# An antibody Fv against a Spiroplasma DNA repair protein

The target is a DNA repair protein from Spiroplasma, shown here as a stretch that may be one domain of it: MKVIFHIDMNSFFASCHQVANPHLQGKPLVVANSSRRAVVTTANYEARQLGINSSMPLYKAKEICHHLEIVKQDFDLYVDFAQKLFDFNW

The binder is an antibody Fv, with heavy and light chains each numbered sequentially from their first residue: VH: DVQLQESGPGLVKPSQSLSLTCSVTGYSSSTVYEESWIRQFPGNKLEWMGYINDDGNKGFNPSLKSRFSITRDTSKNQFFLKLNSVTTEDTATYYCTRYEIYEPERVFWGQGTSVTVSS VL: DIQLTQTTSSLSASLGDRVTISCRASQDLDKPLNWYQQKPDGTVKLLIYYAKKLQSGVPSRFTASGSGRDYSLAISNLEQEDIATYFCQQDLSQPLTFGGGTKLEIK

Predicted structure:
Amino acid sequence: MKVIFHIDMNSFFASCHQVANPHLQGKPLVVANSSRRAVVTTANYEARQLGINSSMPLYKAKEICHHLEIVKQDFDLYVDFAQKLFDFNW
Amino acid sequence: DVQLQESGPGLVKPSQSLSLTCSVTGYSSSTVYEESWIRQFPGNKLEWMGYINDDGNKGFNPSLKSRFSITRDTSKNQFFLKLNSVTTEDTATYYCTRYEIYEPERVFWGQGTSVTVSS
Amino acid sequence: DIQLTQTTSSLSASLGDRVTISCRASQDLDKPLNWYQQKPDGTVKLLIYYAKKLQSGVPSRFTASGSGRDYSLAISNLEQEDIATYFCQQDLSQPLTFGGGTKLEIK
């Protein structure tokens, strides 16, 4: 049997941050780039339920959700979690 | 809260380099920011010169890119301006600024330092 | 580059008056238009961000509006402390640019 590993990269990045920092769990959360004109790269389930999506300008996302949790992209974190998932027998 | 203070010489001779320091104190919780230099000419015109962000990425006003550089020393909470080959047209008040990228209301300016380029 | 034009460079008004300062952009802006106050001593403060949002600690007699290319800052019930130069600033694209400023004097 082939194990079909289906990771939605947009959900995966947000999940990595929530695992690494449990106080973010259950809250609307976005991952954004580190730019003055930042955009949402990933929105978690709670944020998506509010209408916040990838490619949305961050200032618009903050208008929708005043208490939005915002974290910077951390590709080292994402690579580490992907490797851990792979090592735990998928 | 965050405070910024410019320091450096007030007088520089033409053709020399201008070097300024911005000291950042009163740490905030934000780790995602841009630090910039802005200058104000006689007659009040403001010019954004360039930035360095928390990742060390840089950008600069195209009119200055061959003469202007920005660097930082995170261990001292300082960032620096260097402007090469100055002329009297570089006479201005120089401000350092910090913009906390995810908090658009969190914009901080230094008090400004006057620089005259004269023989 | 995005140019910001403040056609009125100097404005004189009386205590208690209402004044409006205009800023026109060379292209449509969405929200990244800020207003700054520069006091005579050179101190610069953010008054308005995202075109209309009031910074904490700024009196409610300051209001801002606008969309597209046309933006304004209104100051009602003028007080002596409002003597300053007011700049609009765009944050949509680099290089970041400022209006030429409007100097407010109280007669």
């Amino acid at each position: 049997m082939k194990v079909i590993f289906h990771i939605d990269m947009n959900s995966f990045f947000a999940s990595c941050h929530q695992v690494a920092n449990p106080h973010l769990q259950g809250k609307p959360l976005v991952v954004a780039n580190s730019s003055r004109r930042a955009v949402v790269t990933t929105a978690n389930y709670e944020a998506r339920q509010l209408g916040i999506n990838s490619s949305m300008p961050l200032y618009k996302a903050k208008e929708i959700c005043h208490h939005l949790e915002i974290v910077k992209q951390d590709f080292d974190l994402y690579v580490d979690f992907a490797q851990k998932l792979f090592d735990f027998n998928w | 809260d965050v405070q910024l203070q410019e320091s450096g010489p007030g007088l520089v001779k033409p053709s020399q380099s201008l070097s300024l320091t911005c000291s950042v104190t009163g740490y905030s919780s934000s780790t995602v920011y841009e630090e910039s230099w802005i200058r104000q000419f006689p007659g009040n015109k403001l010019e954004w010169m360039g930035y360095i962000n928390d990742d060390g990425n840089k950008g600069f006003n195209p009119s200055l890119k061959s003469r202007f550089s920005i660097t930082r020393d995170t261990s001292k909470n300082q960032f620096f301006l260097k402007l090469n080959s100055v002329t009297t047209e570089d006479t201005a008040t120089y401000y350092c600024t910090r913009y906390e990228i995810y908090e658009p209301e969190r914009v901080f300016w230094g008090q400004g330092t006057s620089v005259t380029v004269s023989s | 580059d995005i140019q910001l034009t403040q056609t009125t460079s100097s404005l004189s008004a009386s205590l208690g008056d209402r004044v409006t300062i205009s800023c026109r952009a060379s292209q449509d802006l969405d929200k990244p238009l800020n207003w700054y106050q520069q006091k005579p001593d050179g101190t610069v403060k953010l008054l308005i961000y995202y075109a209309k949002k009031l910074q904490s600690g700024v009196p409610s007699r300051f209001t801002a509006s606008g969309s597209g290319r046309d933006y304004s800052l209104a100051i009602s019930n003028l007080e002596q402390e409002d003597i300053a130069t007011y700049f609009c600033q765009q944050d949509l694209s680099q290089p970041l640019t400022f209006g030429g400023g409007t100097k407010l004097e109280i007669k």

Structures and outcomes alike are computed; no experiment has tested any of them.

## Heavy-chain loops over the target's strands

The first step pairs two heavy-chain replacements: glutamine in place of Asp55, in CDR-H2, and tryptophan in place of Tyr102, in CDR-H3. Provided both are present, the binder's hold on the target is predicted to loosen, so the parent sequence stays as it was. Asp55 forms a salt bridge with the target's Lys72; Gln55 only grazes the target's Ser34. Tyr102 lies against the target's Ala32, Leu58, Ile70 and Lys72, and its side chain hydrogen-bonds to the backbone of Ala32 and Asn33. Trp102 keeps the broad contact and adds Val71, but retains only the bond to Asn33. Losing a negative charge opposite a lysine is a plausible cost, though the pair does not show which replacement matters more.

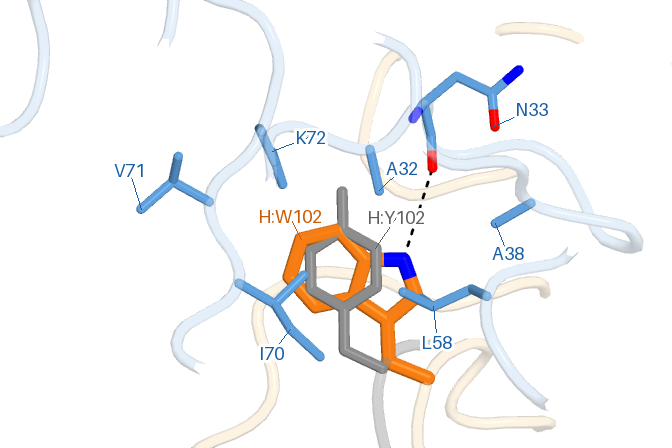
Tryptophan in place of heavy Tyr102, near the target's Ala32, Leu58, Ile70 and Lys72, with the old side chain gray, the new one orange and the target's residues blue. Only one of the repeated predictions is pictured each time, with dashes for its possible hydrogen bonds; only those that persist from model to model count as bonds in the text.

The next step puts isoleucine in place of heavy Val32, in CDR-H1, and arginine in place of light Pro32, in CDR-L1. What this pair does to binding, by prediction, is weaken it, and the parent sequence is kept. Ile32 touches the same target residues as Val32, Ser34 and Lys72. Arg32 gains a firmer contact with the target's Tyr59, but light Lys31 loses its own contact there. Heavy Tyr102 also loses two hydrogen bonds, one to the backbone of Ala32 and one from its own backbone to Lys62. The bulkier Ile32 may disturb its surroundings, but the step cannot separate its effect from that of Arg32.

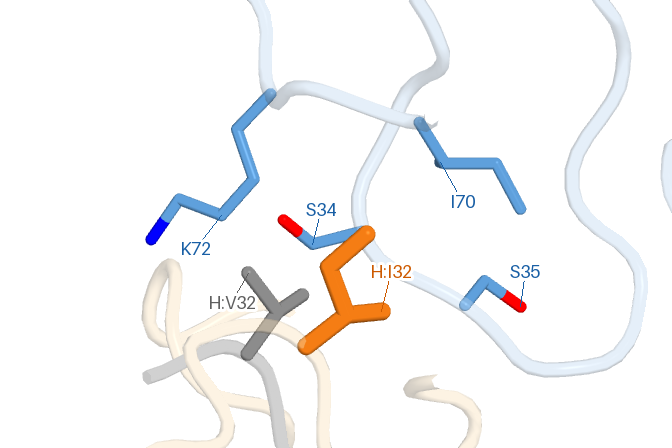
Isoleucine in place of heavy Val32, beside the target's Ser34 and Lys72.

Tryptophan in place of heavy Tyr102 now comes alone. In this model, it appears to leave the binder worse at binding the target, and the parent sequence is unchanged. Trp102 still covers Ala32, Leu58, Ile70 and Lys72, reaches Val71, and keeps its backbone hydrogen bond to Lys62. What disappears is the side chain's hydrogen bonding to the backbone of Ala32 and Asn33. The likely inference is that a larger aromatic surface does not make up for the lost polar contacts.

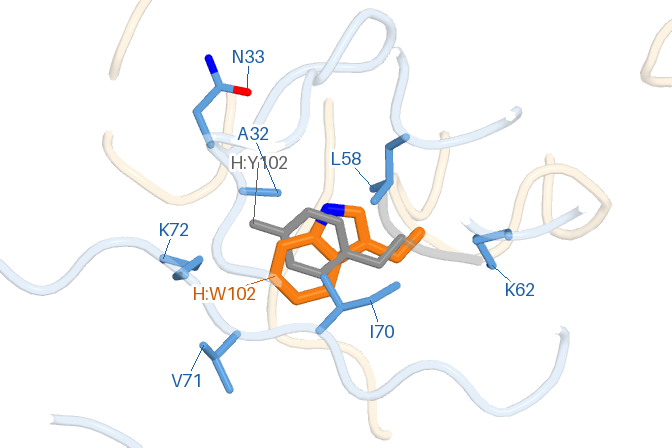
Tryptophan in place of heavy Tyr102, among the target's Ala32, Asn33, Leu58 and Ile70.

## CDR-H3 around Arg36

This step places glutamine in place of heavy Tyr99, in CDR-H3. Regarding the target, the variant is predicted to be a better binder than the parent sequence, and it becomes the new parent. Tyr99 lies against the target's Arg36; Gln99 keeps that contact and adds a hydrogen bond to the same arginine. Some contacts are lost elsewhere: heavy Glu34 and Asn53 give up hydrogen bonds to the backbone of Arg36 and Ser34, and light Asp30 gives up a salt bridge with Lys60. A polar, uncharged side chain plausibly suits the charged Arg36, enough to outweigh those losses.

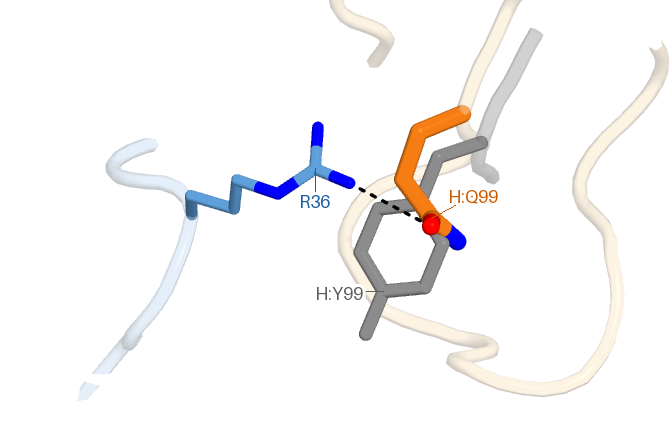
Glutamine in place of heavy Tyr99, next to the target's Arg36.

From the new parent, arginine replaces heavy Gln99 while tryptophan replaces light Asp30, in CDR-L1. Note on this pair: binding is predicted to go down by a large margin, and Gln99 and Asp30 remain. In the parent sequence Gln99 hydrogen-bonds to Arg36, while Asp30 has no lasting contact. The model does not settle on a reliable placement for the variant, so its new contacts cannot be read. A positive charge at 99 would face the target's own positive Arg36, a likely source of repulsion, but the share owed to Trp30 is unknown.

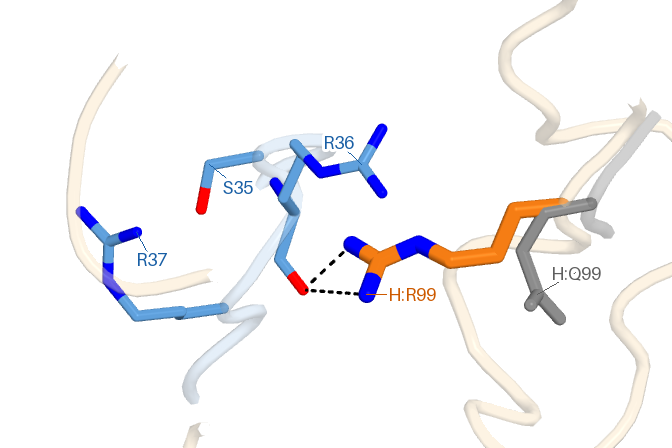
Arginine in place of heavy Gln99, near the target's Ser35, Arg36 and Arg37.

## Tyr102 and its neighbours

Serine in place of heavy Asp55 is combined here with valine in place of heavy Tyr102. Introducing the two into the binder is predicted to lower its affinity for the target greatly; neither is carried forward. Asp55 pairs with Lys72, and Tyr102 sits against Ala32, Ala38, Leu58 and Ile70 while hydrogen-bonding to the backbone of Ala32 and Asn33. The variant's binding position is too uncertain to show what replaces these contacts. Valine has neither tyrosine's ring nor its hydroxyl, and serine lacks aspartate's charge, so both changes could plausibly contribute.

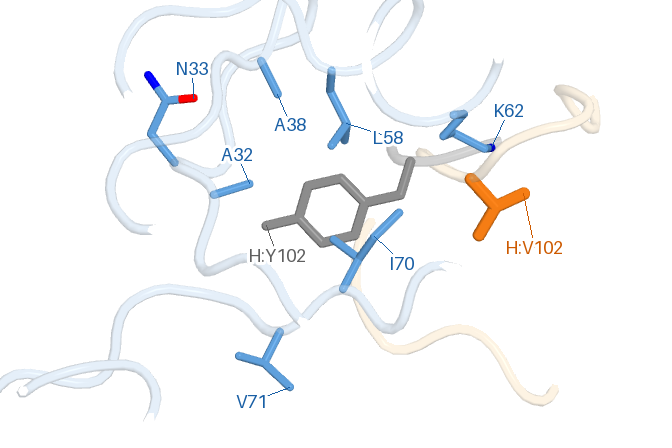
Valine in place of heavy Tyr102, with the variant laid onto the earlier design's pose near the target's Ala32, Leu58 and Ile70.

Next, asparagine takes the place of heavy Tyr102 and leucine that of light Tyr50, in CDR-L2. Provided both are present, the binder's hold on the target is predicted to loosen severely, and the parent sequence stands. Tyr102 has the contacts just described, and light Tyr50 rests against the target's Tyr59. No dependable arrangement emerges for the variant. Asparagine is polar but small and has no ring, so it probably cannot cover the greasy surface of Leu58 and Ile70; what Leu50 contributes stays open.

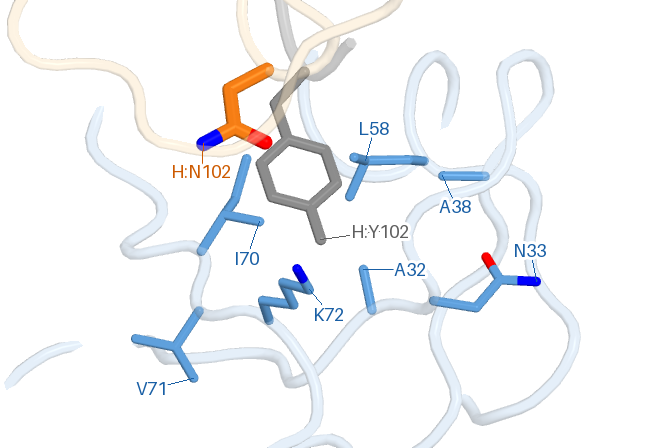
Asparagine in place of heavy Tyr102, with the variant laid onto the earlier design's pose near the target's Ala32, Asn33, Leu58 and Ile70.

Now phenylalanine replaces heavy Val32 and histidine replaces heavy Tyr102. What the pair does to binding, by prediction, is weaken it drastically, and the parent sequence continues. Phe32 spreads over Asn33, Ser34, Ile70, Val71 and Lys72, well beyond the reach of Val32. His102 keeps Leu58, Ile70 and the backbone bond to Lys62, but loses contact with Ala32 and Ala38 and the hydrogen bonds to the backbone of Ala32 and Asn33. The heavy chain gains hydrogen bonds from the backbone of Thr31 to Lys72 and from Asp54 and Asp55 to Ser34, while light Tyr50 and Lys53 lose contacts with Tyr59 and Glu63. The inference is that added contact at 32 does not compensate for what goes missing elsewhere.

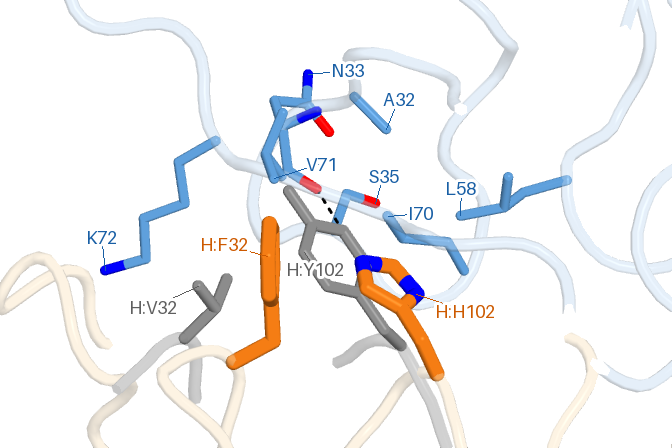
Phenylalanine in place of heavy Val32 and histidine in place of heavy Tyr102, near the target's Asn33, Leu58, Ile70 and Lys72.

## The light chain beside Tyr59 and Arg36

Two light-chain replacements arrive together: glutamate in place of Lys31, in CDR-L1, and serine in place of Asp91, in CDR-L3. In this model, they appear to leave the binder no better or worse at binding the target, so the parent sequence is retained. Lys31 only skims the target's Tyr59, whereas Glu31 lies against it and forms a hydrogen bond. Asp91 has a salt bridge with Arg36; Ser91, uncharged, makes only slight contact with Arg36 and Arg37. The gain at one position may offset the loss at the other, though the step cannot prove it.

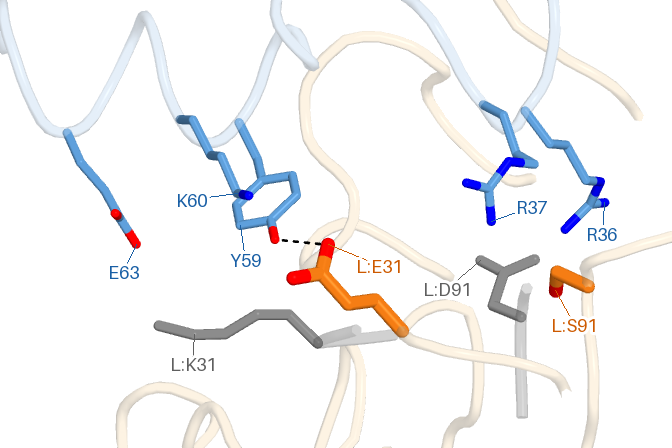
Glutamate in place of light Lys31 and serine in place of light Asp91, near the target's Tyr59, Arg36 and Arg37.

Asparagine again replaces heavy Tyr102, this time with glycine in place of light Leu96, in CDR-L3. Regarding the target, the variant is predicted to be a far worse binder than the parent sequence, which goes forward unaltered. Leu96 lies against Arg36 in the parent sequence, and glycine has no side chain with which to do so. The modelled position is again unreliable. Loss of the tyrosine ring is a plausible contributor here too, but the damage cannot be divided between the two sites.

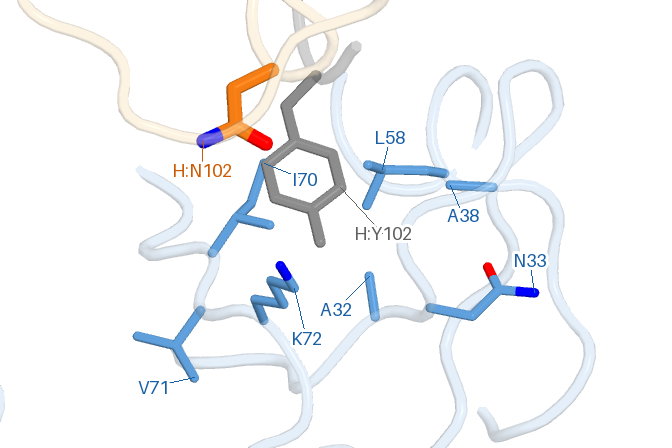
Asparagine in place of heavy Tyr102, with the variant laid onto the earlier design's pose near the target's Ala32, Asn33, Leu58 and Ile70.

The following step places histidine in place of light Tyr50. Note on this replacement: binding is predicted to stay put, and tyrosine is kept. Both side chains rest against the target's Tyr59, with no other change of note. Histidine is smaller but still aromatic, which probably lets it preserve the contact.

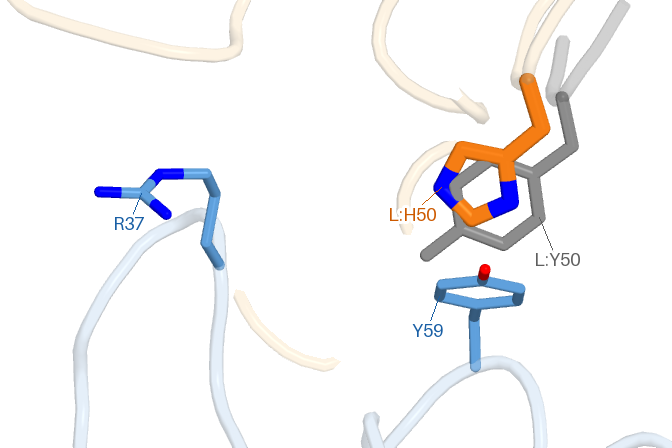
Histidine in place of light Tyr50, beside the target's Tyr59.

## The heavy chain over Ser34, Ser35 and Arg36

Here tyrosine replaces heavy Ile101, in CDR-H3, together with leucine in place of light Ser93, in CDR-L3. Introducing both into the binder is predicted to raise its affinity for the target, and together they form the new parent sequence. Ile101 touches Arg36 alone; Tyr101 reaches Ser34, Ser35 and Arg36. Neither Ser93 nor Leu93 has a lasting target contact. Heavy Asp54 gains a hydrogen bond to Ser34, while light Lys53 loses its salt bridge with Glu63. The broader reach of Tyr101 is a reasonable explanation, though a contribution from Leu93 cannot be excluded.

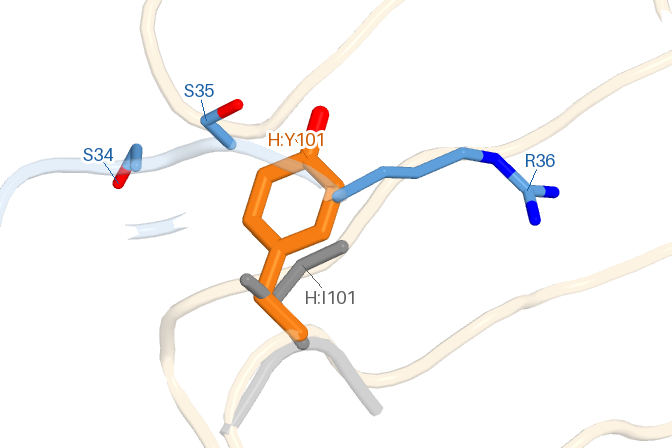
Tyrosine in place of heavy Ile101, near the target's Ser34, Ser35 and Arg36.

Leucine then replaces heavy Val32, by itself. Provided it is present, the binder's hold on the target is predicted to loosen, and valine stays. Both side chains lie against Lys72. The variant even gains a hydrogen bond from heavy Gln99 to Arg36 and a salt bridge between light Lys53 and Glu63, so the contacts do not explain the decline. Leucine's extra bulk is one possible cause.

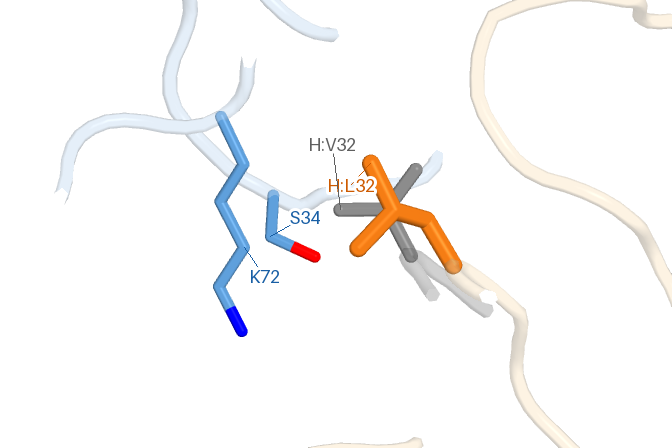
Leucine in place of heavy Val32, near the target's Ser34 and Lys72.

Aspartate in place of heavy Glu34, in CDR-H1, follows. What it does to binding, by prediction, is leave it as is, and the parent sequence keeps glutamate. Glu34 both lies against Arg36 and forms a salt bridge with it; the shorter Asp34 keeps only the salt bridge. Retaining the negative charge probably matters more here than side-chain length.

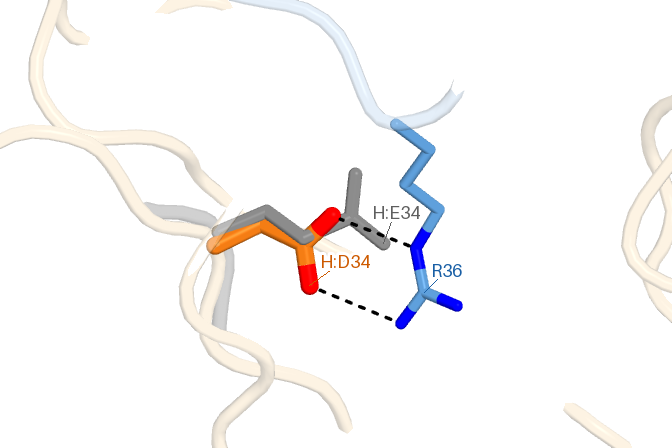
Aspartate in place of heavy Glu34, facing the target's Arg36.

Phenylalanine now takes the place of heavy Tyr101. In this model, it appears to leave the binder far worse at binding the target, and Tyr101 is retained. Phe101 has only faint contact with Ser35 and Ile70, in place of tyrosine's contact with Ser34, Ser35 and Arg36. Heavy Asp54 loses its hydrogen bond to Ser34, despite new contacts from heavy Gln99 to Arg36 and light Asp30 to Tyr59. Phenylalanine lacks only tyrosine's hydroxyl, so that polar group is probably important at 101.

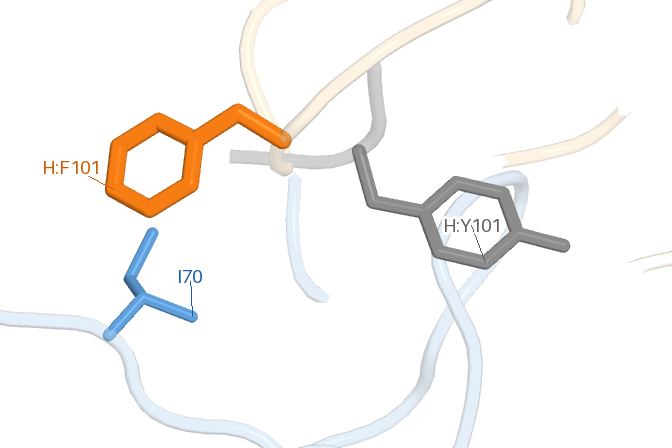
Phenylalanine in place of heavy Tyr101, with the old binder laid onto the new pose near the target's Ile70.

Isoleucine enters twice in the next step, in place of both heavy Gln99 and heavy Tyr101. Regarding the target, the variant is predicted to be a far worse binder than the parent sequence, which is carried on unchanged. Ile99 still touches Arg36, but Ile101 reaches only Ser34, and Asp54 again loses its hydrogen bond there. Exchanging two polar side chains for purely greasy ones plausibly suits this surface badly, with neither change isolated.

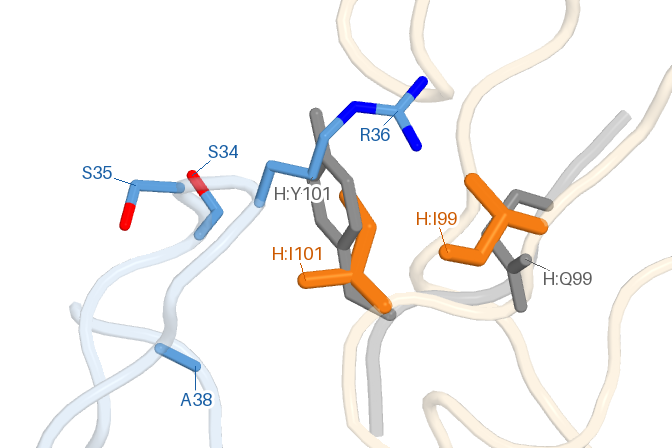
Isoleucine in place of heavy Gln99 and heavy Tyr101, near the target's Ser34, Ser35 and Arg36.

Leucine in place of heavy Tyr101 is considered alone. Note on this replacement: binding is predicted to go down, and tyrosine remains. Leu101 still touches Ser34, Ser35 and Arg36; heavy Val32 and Asn53 even gain contacts with Ser34, while Tyr102 loses Ala38. These contacts do not clearly account for the result, although leucine, too, lacks a polar hydroxyl.

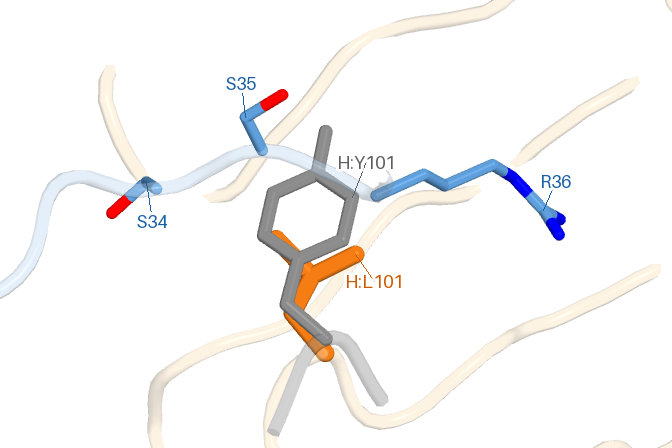
Leucine in place of heavy Tyr101, near the target's Ser34, Ser35 and Arg36.

## CDR-H1 and CDR-L3 at the target's charged residues

This step combines alanine in place of heavy Val32 with aspartate in place of light Gln94, in CDR-L3. Introducing the pair into the binder is predicted to raise its affinity for the target, and both replacements are adopted. Ala32 makes less contact than Val32, only brushing Ser34 and Lys72, but the backbone of neighbouring Thr31 now hydrogen-bonds to Lys72. Gln94 has no lasting contact; Asp94 forms a salt bridge with the target's Arg37. Light Asp91 also gains a salt bridge and a backbone hydrogen bond to Arg37. Negative charge opposite Arg37 is a likely benefit, but the separate value of Ala32 is not shown.

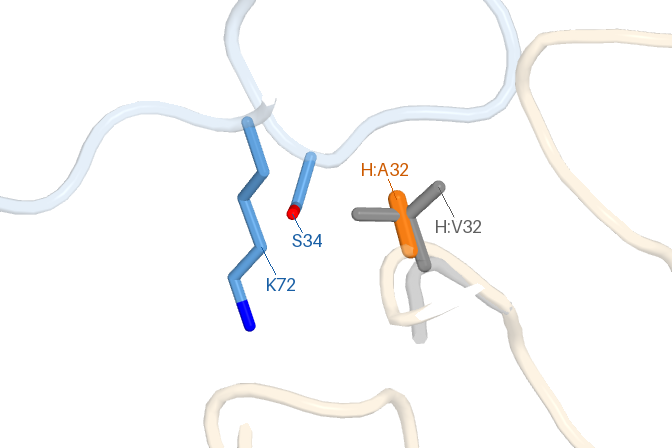
Alanine in place of heavy Val32, near the target's Ser34 and Lys72.

## The complete interface

The last parent sequence is the overall best, predicted to bind far better than the starting design. It carries Ala32, Gln99 and Tyr101 in the heavy chain and Leu93 and Asp94 in the light chain: VH: DVQLQESGPGLVKPSQSLSLTCSVTGYSSSTAYEESWIRQFPGNKLEWMGYINDDGNKGFNPSLKSRFSITRDTSKNQFFLKLNSVTTEDTATYYCTRQEYYEPERVFWGQGTSVTVSS VL: DIQLTQTTSSLSASLGDRVTISCRASQDLDKPLNWYQQKPDGTVKLLIYYAKKLQSGVPSRFTASGSGRDYSLAISNLEQEDIATYFCQQDLLDPLTFGGGTKLEIK

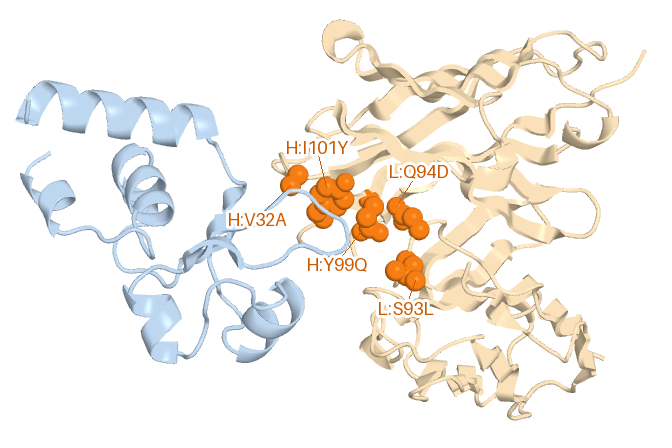
The whole final complex, with the target pale blue, the binder pale orange and the side chains that differ from the start shown as orange spheres.

## What this target wants from a binder

The predictions favor tyrosine at heavy 102, where a ring can cover Ala32, Leu58 and Ile70 while polar contacts reach the backbone of Ala32 and Asn33. Tryptophan alone is predicted to be worse. Valine, asparagine and histidine all accompany large predicted losses, but always beside a second replacement.

At heavy 101, tyrosine is favored over phenylalanine and leucine, each tried alone, which points to an aromatic side chain with a polar group over Ser34, Ser35 and Arg36. At heavy 99, glutamine suits Arg36 better than tyrosine does; arginine and isoleucine look unfavorable, though both were tried only in pairs.

The target's positive residues call for negative partners. Heavy Glu34 can become aspartate without predicted loss, so charge seems to be the main need opposite Arg36. Heavy Asp54 and Asp55 face Lys72, and the two pairs that remove Asp55 are predicted to be worse, though Tyr102 changes in both. Light Asp91 and Asp94 face Arg36 and Arg37; Asp94 arrives in a favorable pair, while Asp91 can be lost without predicted harm when Glu31 is added.

Heavy 32 appears to want a small side chain: leucine alone is predicted to be worse, and isoleucine and phenylalanine appear in unfavorable pairs, while alanine belongs to a favorable one. Light 50 accepts tyrosine or histidine against Tyr59. Light Leu96 touches Arg36, but its importance remains unresolved.

The predictions therefore advise against placing positive charge beside Arg36, stripping polar groups from heavy 99 and 101, or adding bulk at heavy 32. They also caution against counting contacts alone, since several variants keep or gain contacts and are still predicted to bind less well.